Interviewer: An arginine on one of the target's helices faces two acidic side chains of the binder. What are these proteins?

Designer: The target is a Campylobacter HTH domain protein, or possibly one domain of it, and the binder is a nanobody. All structures and outcomes here are computed, not measured.

Interviewer: Here is the target: MDPKDFLASHDIAPTALRVQIVQILSEKKCPVSYDELVEQTGANKTTIYRNIALLEEKNLIITSENNHKSFYELTDGAKAYFVCESCHKMEEISMPALSQKNVKSVLVRGLCEKCGG

And the starting nanobody, numbered sequentially along its chain: QVQLVESGGGLVQAGGSLRLSCTASGRTLSDYNVAWFRQAPGKEREFLATVNVGTGSTYYMDSVKGRFTISRDKGKNTVYLQMDSLKPEDTAVYYCTAYLTDDDEVYYWGQGTQVTVSS

Predicted structure:
């Protein structure tokens, strides 16, 4: 879907920054931090914050936390991630077998091989 | 009011290079982010690279990282996109856009310039 059409279909004006955010989140394999979005767009922190809040309000992104920082991903299907509690690295993993339906995301915490093994 | 004019597009062989320019009139770009997008026929508009004109900070999407370089010349109120190692897949209309770093609802688009990469 065209990011401009996607935003407009949810009653969000498709500013260049909003299109940039959607494309960055779409290309990344793991959730993207607030600081990464600031760096990758060049927009001011408060401008990023306001646009993230808008996207959250419209349920277009999923927010997660890792090491006291917020991370964002597009709402586009259930995904599972492993997070190392020591180095805080996140990796997409295979969705575990779950009896629950309509799962939006799964977060598995532990120690990666480098940190625990 | 800001007007953006892209230039530098054209026909080039695969492996070749082009430099696109995005020149602004009306106001300086010092408080703006400038970004390059492209759109091939029948495809979605794709964000490529951005520069904060004030700080010089840049970012590139993976599809162009290492091949494209965005730069600014504040004195000429111009942002450039240097495109190297061009591939037929890079064929598209290339657009620049500018928006205020502290208010992205103040923004402008250029008219686009065609880039065609032949095999």
């Amino acid at each position: 879907m065209d990011p401009k059409d996607f935003l407009a279909s949810h009653d969000i004006a498709p500013t260049a920054l909003r299109v940039q955010i959607v494309q960055i989140l779409s290309e990344k394999k793991c959730p993207v931090s607030y600081d990464e979005l600031v760096e990758q767009t060049g927009a001011n922190k408060t401008t990023i914050y306001r646009n993230i809040a808008l996207l959250e309000e419209k349920n277009l992104i999923i927010t997660s936390e890792n090491n006291h920082k917020s991370f964002y991903e597009l709402t586009d299907g259930a995904k599972a991630y492993f997070v190392c509690e020591s180095c805080h690295k996140m990796e997409e993993i295979s969705m575990p077998a779950l009896s629950q339906k309509n799962v939006k995301s799964v977060l598995v915490r532990g120690l990666c091989e480098k940190c625990g093994g | 009011q800001v007007q953006l004019v892209e230039s530098g597009g054209g026909l080039v062989q695969a492996g070749g290079s082009l430099r696109l320019s995005c020149t602004a009139s009306g106001r300086t770009l010092s408080d703006y982010n400038v970004a390059w997008f492209r759109q091939a026929p029948g495809k979605e508009r794709e964000f490529l690279a951005t520069v904060n004109v004030g700080t010089g900070s840049t970012y590139y999407m993976d599809s162009v990282k290492g091949r494209f370089t965005i730069s600014r010349d504040k004195g000429k109120n111009t942002v450039y996109l240097q495109m190297d190692s061009l591939k037929p897949e890079d064929t598209a209309v290339y657009y620049c856009t500018a928006y205020l770093t502290d208010d992205d609802e103040v923004y402008y688009w250029g008219q686009g310039t065609q880039v065609t990469v032949s095999s």

Each variant mutates the parent, the best nanobody so far. What about Tyr99Trp in CDR3?

Designer: Tyr99 rests against target Ala16, Leu17 and Gln20, hydrogen-bonding to Gln20 and the Thr41 backbone. Predicted affinity falls sharply, with no reliable binding arrangement. Tryptophan is bulkier and lacks the hydroxyl, so it probably fits poorly.

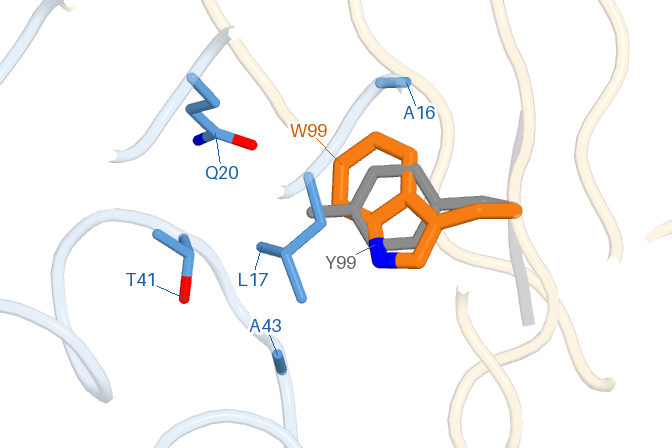
Tyr99Trp near target Leu17, Gln20 and Thr41, with the old side chain gray, the new orange and target residues blue. These views use one predicted model apiece and draw its polar contacts as dashes; the description keeps to bonds found in a majority of the models.

Interviewer: And Tyr59Glu/Thr101Val/Asp104Arg?

Designer: Tyr59, in CDR2, touches target Ile24 and Gln40. In CDR3, Thr101's backbone bonds to target Asn44 and Thr47, while Asp104 pairs with that arginine, Arg18, and hydrogen-bonds to target Thr15 and Asn51. Predicted affinity falls steeply, leaving the docking uncertain. Repulsion from Arg18 is plausible, though no mutation is isolated.

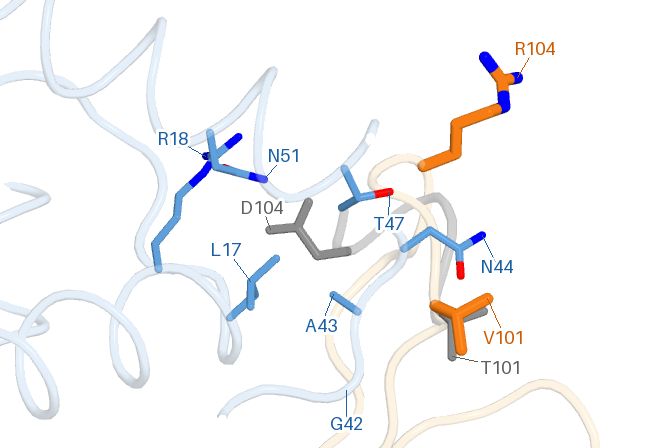
Asp104Arg and Thr101Val overlaid on the parent's pose, near target Arg18, Asn44 and Thr47.

Interviewer: What does Tyr99Met do?

Designer: It replaces the same tyrosine between target Leu17 and Gln20. Again predicted affinity falls far, without a dependable complex. Hydrophobicity alone seems insufficient; the ring and hydroxyl probably matter together.

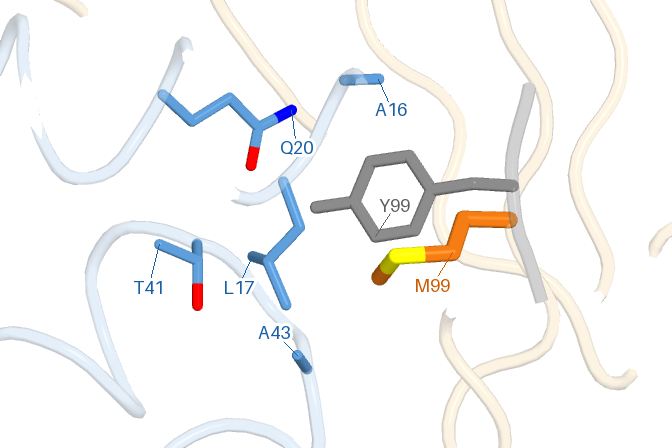
Tyr99Met beside target Leu17, Gln20 and Thr41.

Interviewer: How about Asn33Ala in CDR1?

Designer: Asn33 touches target Gly42 and hydrogen-bonds to its backbone. Predicted affinity rises, making this the parent. Alanine keeps the contact without the bond, which may not have repaid the cost of stripping water from an amide.

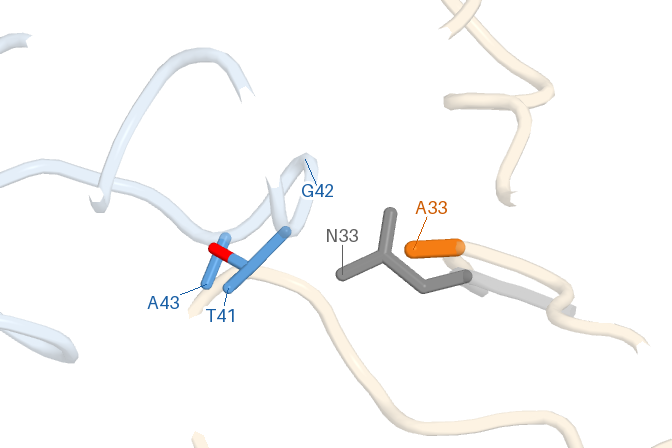
Asn33Ala beside target Gly42.

Interviewer: Leu100Pro?

Designer: This CDR3 leucine has no lasting target contact. Predicted affinity falls. Proline makes none either, but binder Tyr99 loses target Leu17, so the constrained backbone may disturb its neighbour.

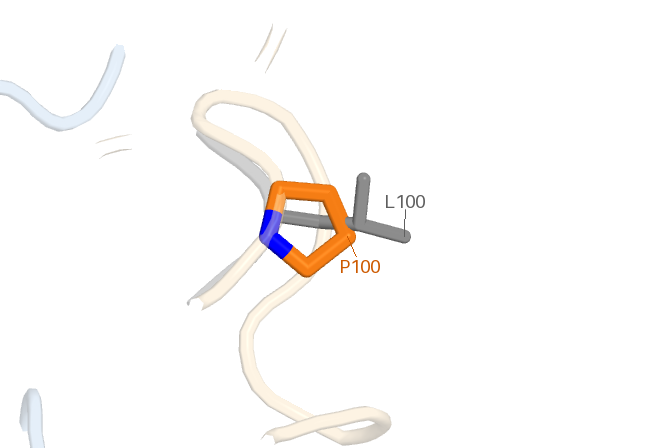
Leu100Pro, with no target residue close enough to draw.

Interviewer: What happens with Asp103Asn/Tyr107Glu, both in CDR3?

Designer: Asp103 forms a salt bridge with target Arg50, and Tyr107 lies against target Thr15 and Ala16. The pair makes predicted affinity fall. Asn103 only grazes the target, while Glu107 keeps Thr15 and bonds to Ala16's backbone. The lost bridge may contribute, but the effects cannot be separated.

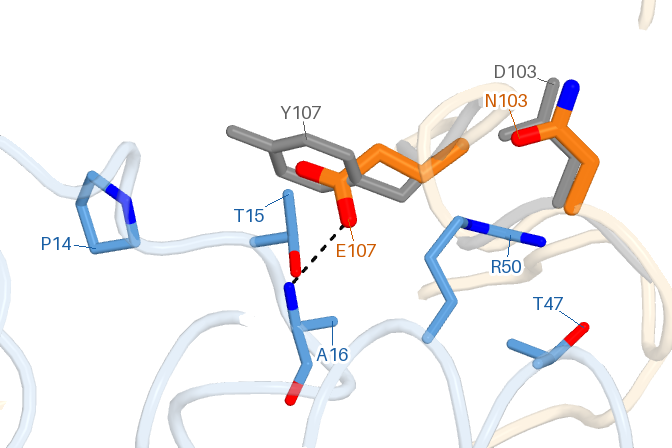
Tyr107Glu and Asp103Asn near target Thr15, Ala16 and Arg50.

Interviewer: And Asp102His/Asp104Leu?

Designer: Asp102's backbone bonds to target Thr47, and in this parent Asp104 bridges target Arg18 and Arg50. Predicted affinity falls heavily, and no convincing complex emerges. Removing two acids beside those arginines is the likely problem.

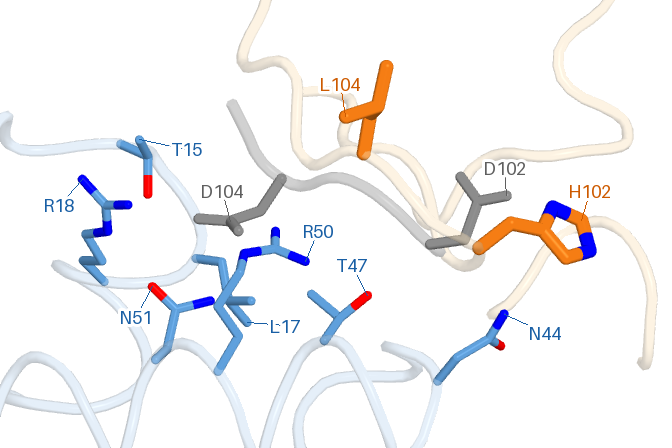
Asp104Leu and Asp102His overlaid on the parent's pose, near target Arg18, Thr47 and Arg50.

Interviewer: What about Asn52Arg/Tyr59Pro in CDR2?

Designer: Asn52 bonds to the backbone of target Gly42; Tyr59 now bonds to target Lys28 and touches Gln40. There is a large fall in predicted affinity, with placement unresolved. Arginine could crowd the target loop, or proline could distort the binder.

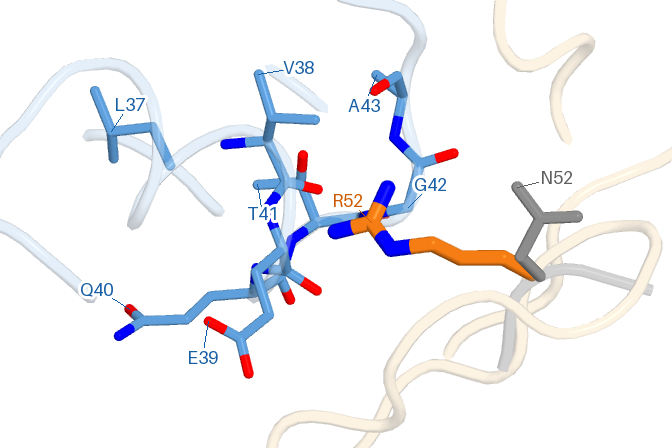
Asn52Arg overlaid on the parent's pose, near target Thr41 and Gly42.

Interviewer: Tyr32Met/Tyr59Gly/Asp103Asn?

Designer: Tyr32, in CDR1, has no persistent contact; Tyr59 meets target Lys28 and Gln40, and Asp103 pairs with target Arg50. Predicted affinity rises, and all three carry forward. Met32 stays clear, Gly59 and Asn103 merely brush the target, and binder Tyr60 gains a backbone bond to Gln40. Glycine may permit a closer approach, but the credit cannot be divided. The Asp103 bridge appears dispensable.

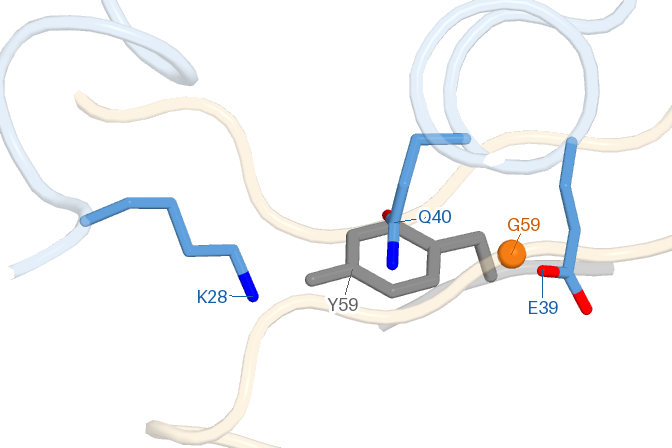
Tyr59Gly near target Lys28, Glu39 and Gln40.

Interviewer: How does Tyr107Asp fare?

Designer: The tyrosine covers target Thr15 and Ala16. Predicted affinity holds about level, so the parent stays. Aspartate touches Ala16 and bonds to its backbone, perhaps compensating for the missing ring.

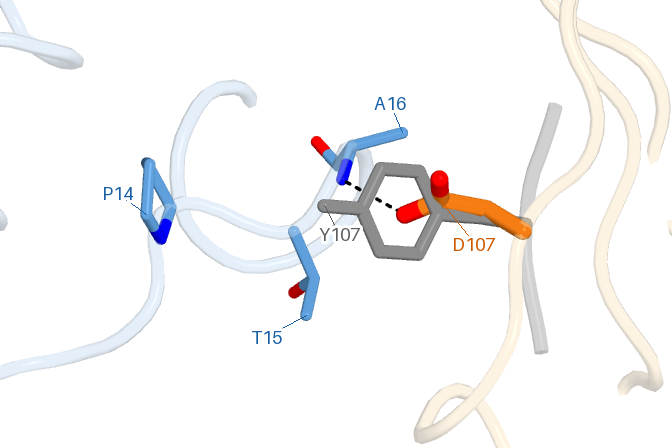
Tyr107Asp beside target Thr15 and Ala16.

Interviewer: And Tyr99Arg/Asp102Ser/Asp104Thr?

Designer: Tyr99 bonds to target Gln20 and Thr41, Asp102's backbone to Thr47 and Arg50, and Asp104 pairs with Arg18. Predicted affinity falls drastically, with no trustworthy docking. Losing the tyrosine might suffice, and the loop also turns more positive beside the target's arginines.

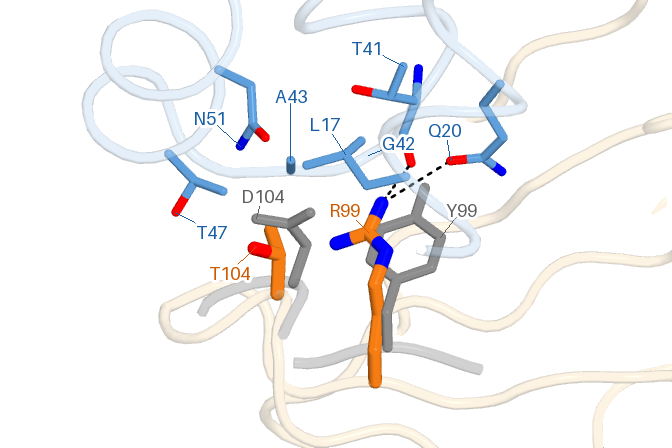
Tyr99Arg and Asp104Thr near target Leu17, Gln20 and Asn51.

Interviewer: Thr50Asn, in CDR2?

Designer: Thr50 touches target Thr41 and bonds to Gln20 and the Gln40 backbone. Predicted affinity hardly moves, and threonine stays. Asparagine bonds to the backbones of target Thr41 and Gly42 instead, apparently an even exchange.

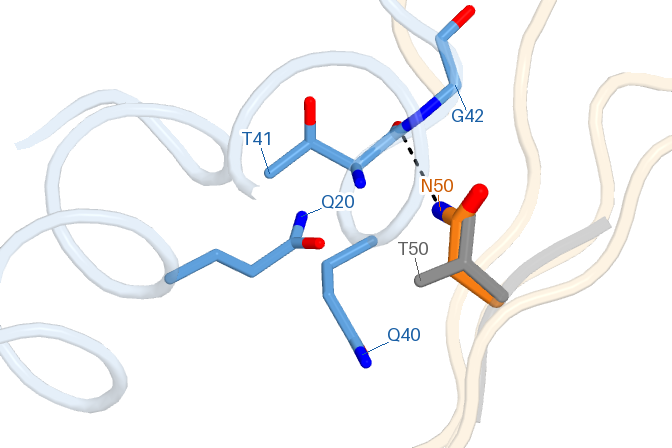
Thr50Asn among target Gln20, Gln40, Thr41 and Gly42.

Interviewer: What about Asn52Gln/Thr97Arg?

Designer: Asn52 holds the backbone of target Gly42, and Thr97, in CDR3, touches target Ala16. A steep fall in predicted affinity follows, with no credible arrangement. Glutamine may overreach, or arginine may bury an unpaired charge.

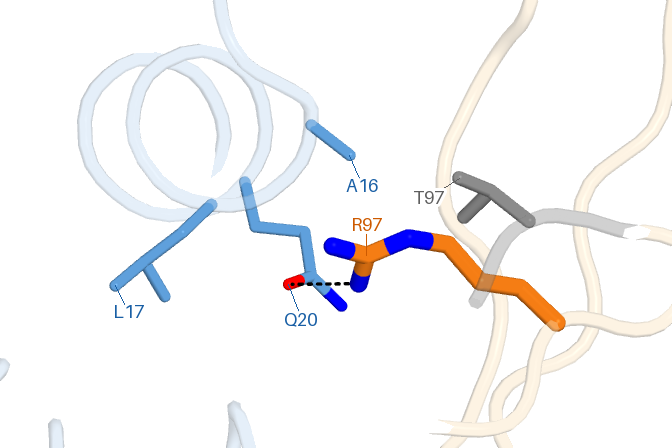
Thr97Arg near target Ala16, Leu17 and Gln20.

Interviewer: And Asp104Glu?

Designer: Asp104 pairs with target Arg18, bonds to Thr15 and Asn51, and nestles against Leu17 and Thr47. Predicted affinity falls. Glutamate reaches both Arg18 and Arg50 and keeps the Asn51 bond, but loses the one to Thr15. Length seems to matter alongside charge.

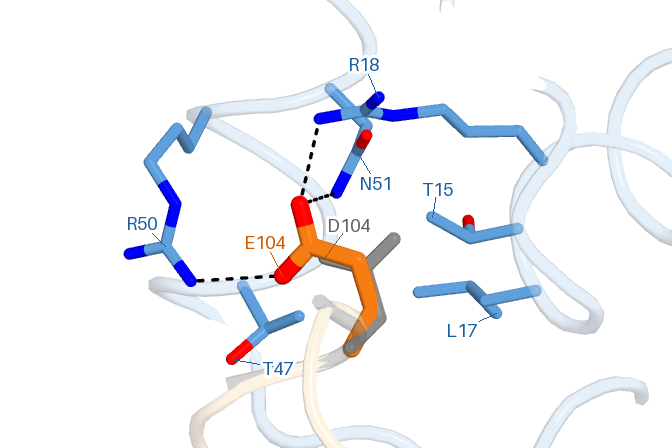
Asp104Glu among target Thr15, Arg18, Arg50 and Asn51.

Interviewer: Ala35Pro/Tyr107Glu?

Designer: Ala35, in CDR1, scarcely reaches target Gln20; Tyr107 lies on target Thr15 and Ala16. Predicted affinity rises, giving a new parent. Pro35 presses against Gln20, and Glu107 bonds to Ala16's backbone, at the start of a helix where acids are often favored. Proline may fill a gap, but neither mutation is isolated, and Glu107 also appeared in a losing pair.

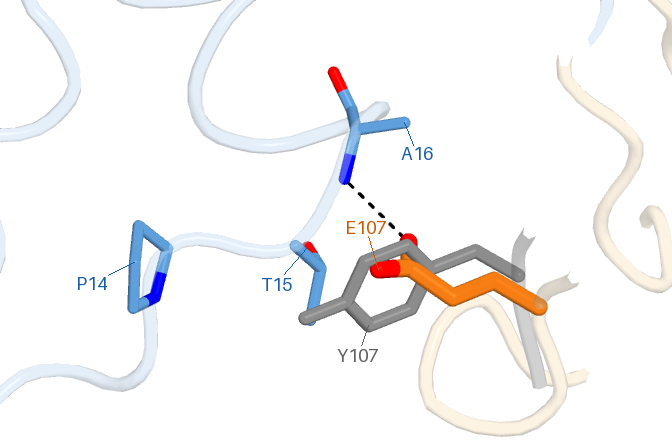
Tyr107Glu beside target Thr15 and Ala16.

Interviewer: What does Thr97Phe do?

Designer: Thr97 now only skims target Ala16. Predicted affinity is essentially unchanged, and the parent stands. Phenylalanine contacts Ala16 while the binder's framework Trp109 lets go, so one contact seems to replace another.

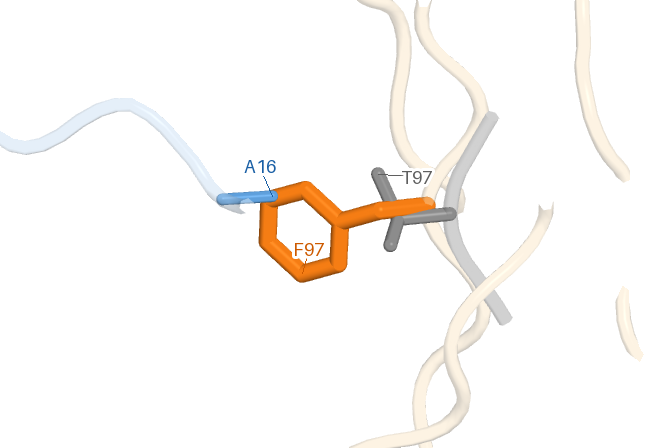
Thr97Phe beside target Ala16.

Interviewer: And Pro35Leu/Thr97His?

Designer: Pro35 sits against target Gln20, with Thr97 just reaching Ala16. Predicted affinity falls a long way, and the docking becomes unreliable. Since position 97 accepts phenylalanine, bulk there is an unlikely explanation alone; leucine may crowd Gln20, or histidine may be too polar.

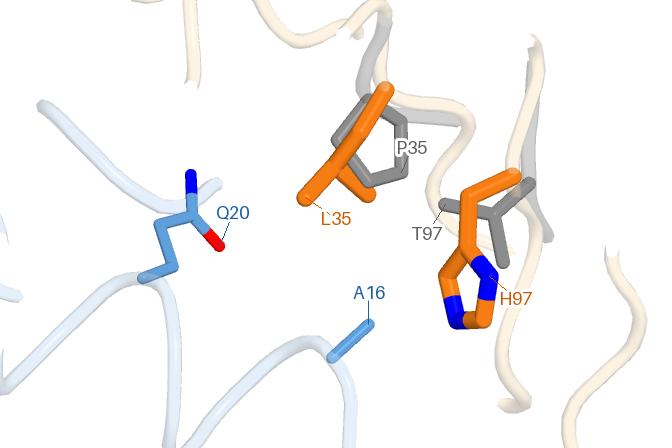
Pro35Leu and Thr97His near target Ala16 and Gln20.

Interviewer: Gly59Asn?

Designer: Gly59 lightly touches target Glu39 and Gln40. Here predicted affinity falls. Asparagine contacts Gln40, but binder Tyr60 loses its backbone bond there, suggesting that a side chain obstructs the close approach.

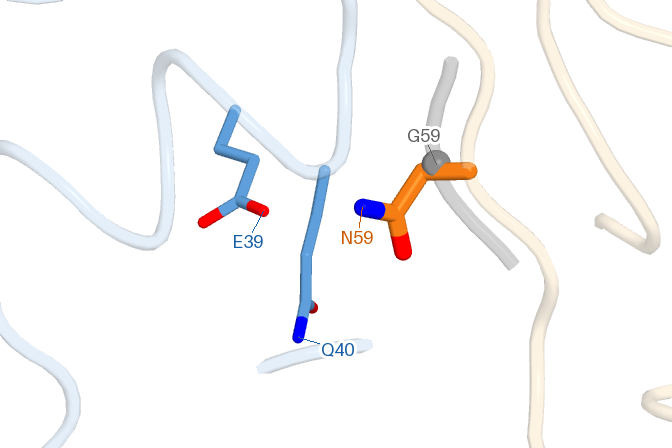
Gly59Asn beside target Glu39 and Gln40.

Interviewer: What about Ala33Asn?

Designer: Ala33 rests on target Gly42. Restoring asparagine makes predicted affinity fall. The bond to Gly42 returns, but binder Thr50 loses its bond to target Thr41, and Asp104 its bridge to Arg18. Both comparisons favor alanine, perhaps because it lets the surrounding residues seat better.

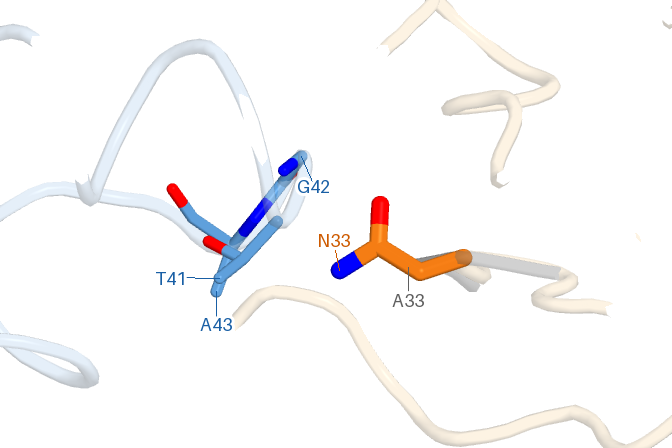
Ala33Asn beside target Thr41 and Gly42.

Interviewer: Which design comes out best?

Designer: The one carrying Tyr32Met/Asn33Ala/Ala35Pro/Tyr59Gly/Asp103Asn/Tyr107Glu, with a confidently modelled interface and predicted affinity far above the start. Its sequence is: QVQLVESGGGLVQAGGSLRLSCTASGRTLSDMAVPWFRQAPGKEREFLATVNVGTGSTGYMDSVKGRFTISRDKGKNTVYLQMDSLKPEDTAVYYCTAYLTDNDEVEYWGQGTQVTVSS

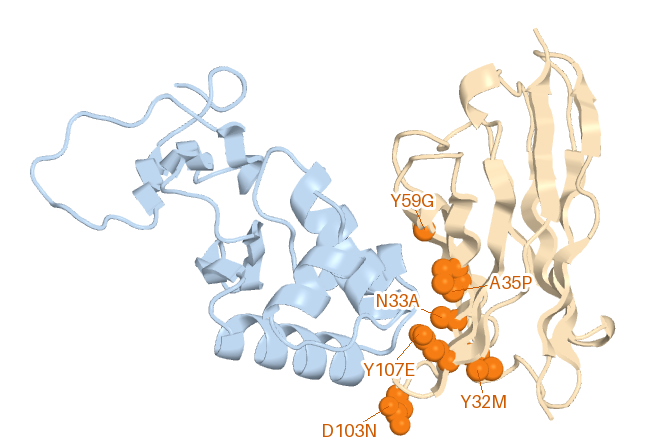
The final complex, target pale blue and binder pale orange, with side chains that differ from the start as orange spheres.

Interviewer: So what does this target want from a binder?

Designer: The predictions favor tyrosine at binder position 99, against target Leu17 and Gln20, and aspartate at 104, joining Arg18, Thr15 and Asn51. Binder Glu105 also pairs with Arg18, and the backbone at 101 and 102 holds target Asn44, Thr47 and Arg50. The target loop around Gly42 suits compact partners: alanine at 33, threonine or asparagine at 50, and asparagine at 52.

Glycine at 59 is favored beside target Gln40, and proline at 35 beside Gln20, though proline's own contribution is uncertain. Binder framework residues Phe37, Phe47, Met61 and Trp109 cover the helix beginning at target Ala16. There is latitude at binder 97, for threonine or phenylalanine, and at 107, for tyrosine or an acid.

The predictions argue against replacing Tyr99, lengthening Asp104 or removing its charge, and putting proline at 100 or asparagine at 33 or 59. An added hydrogen bond or salt bridge does not necessarily improve predicted affinity when it costs a neighbouring one.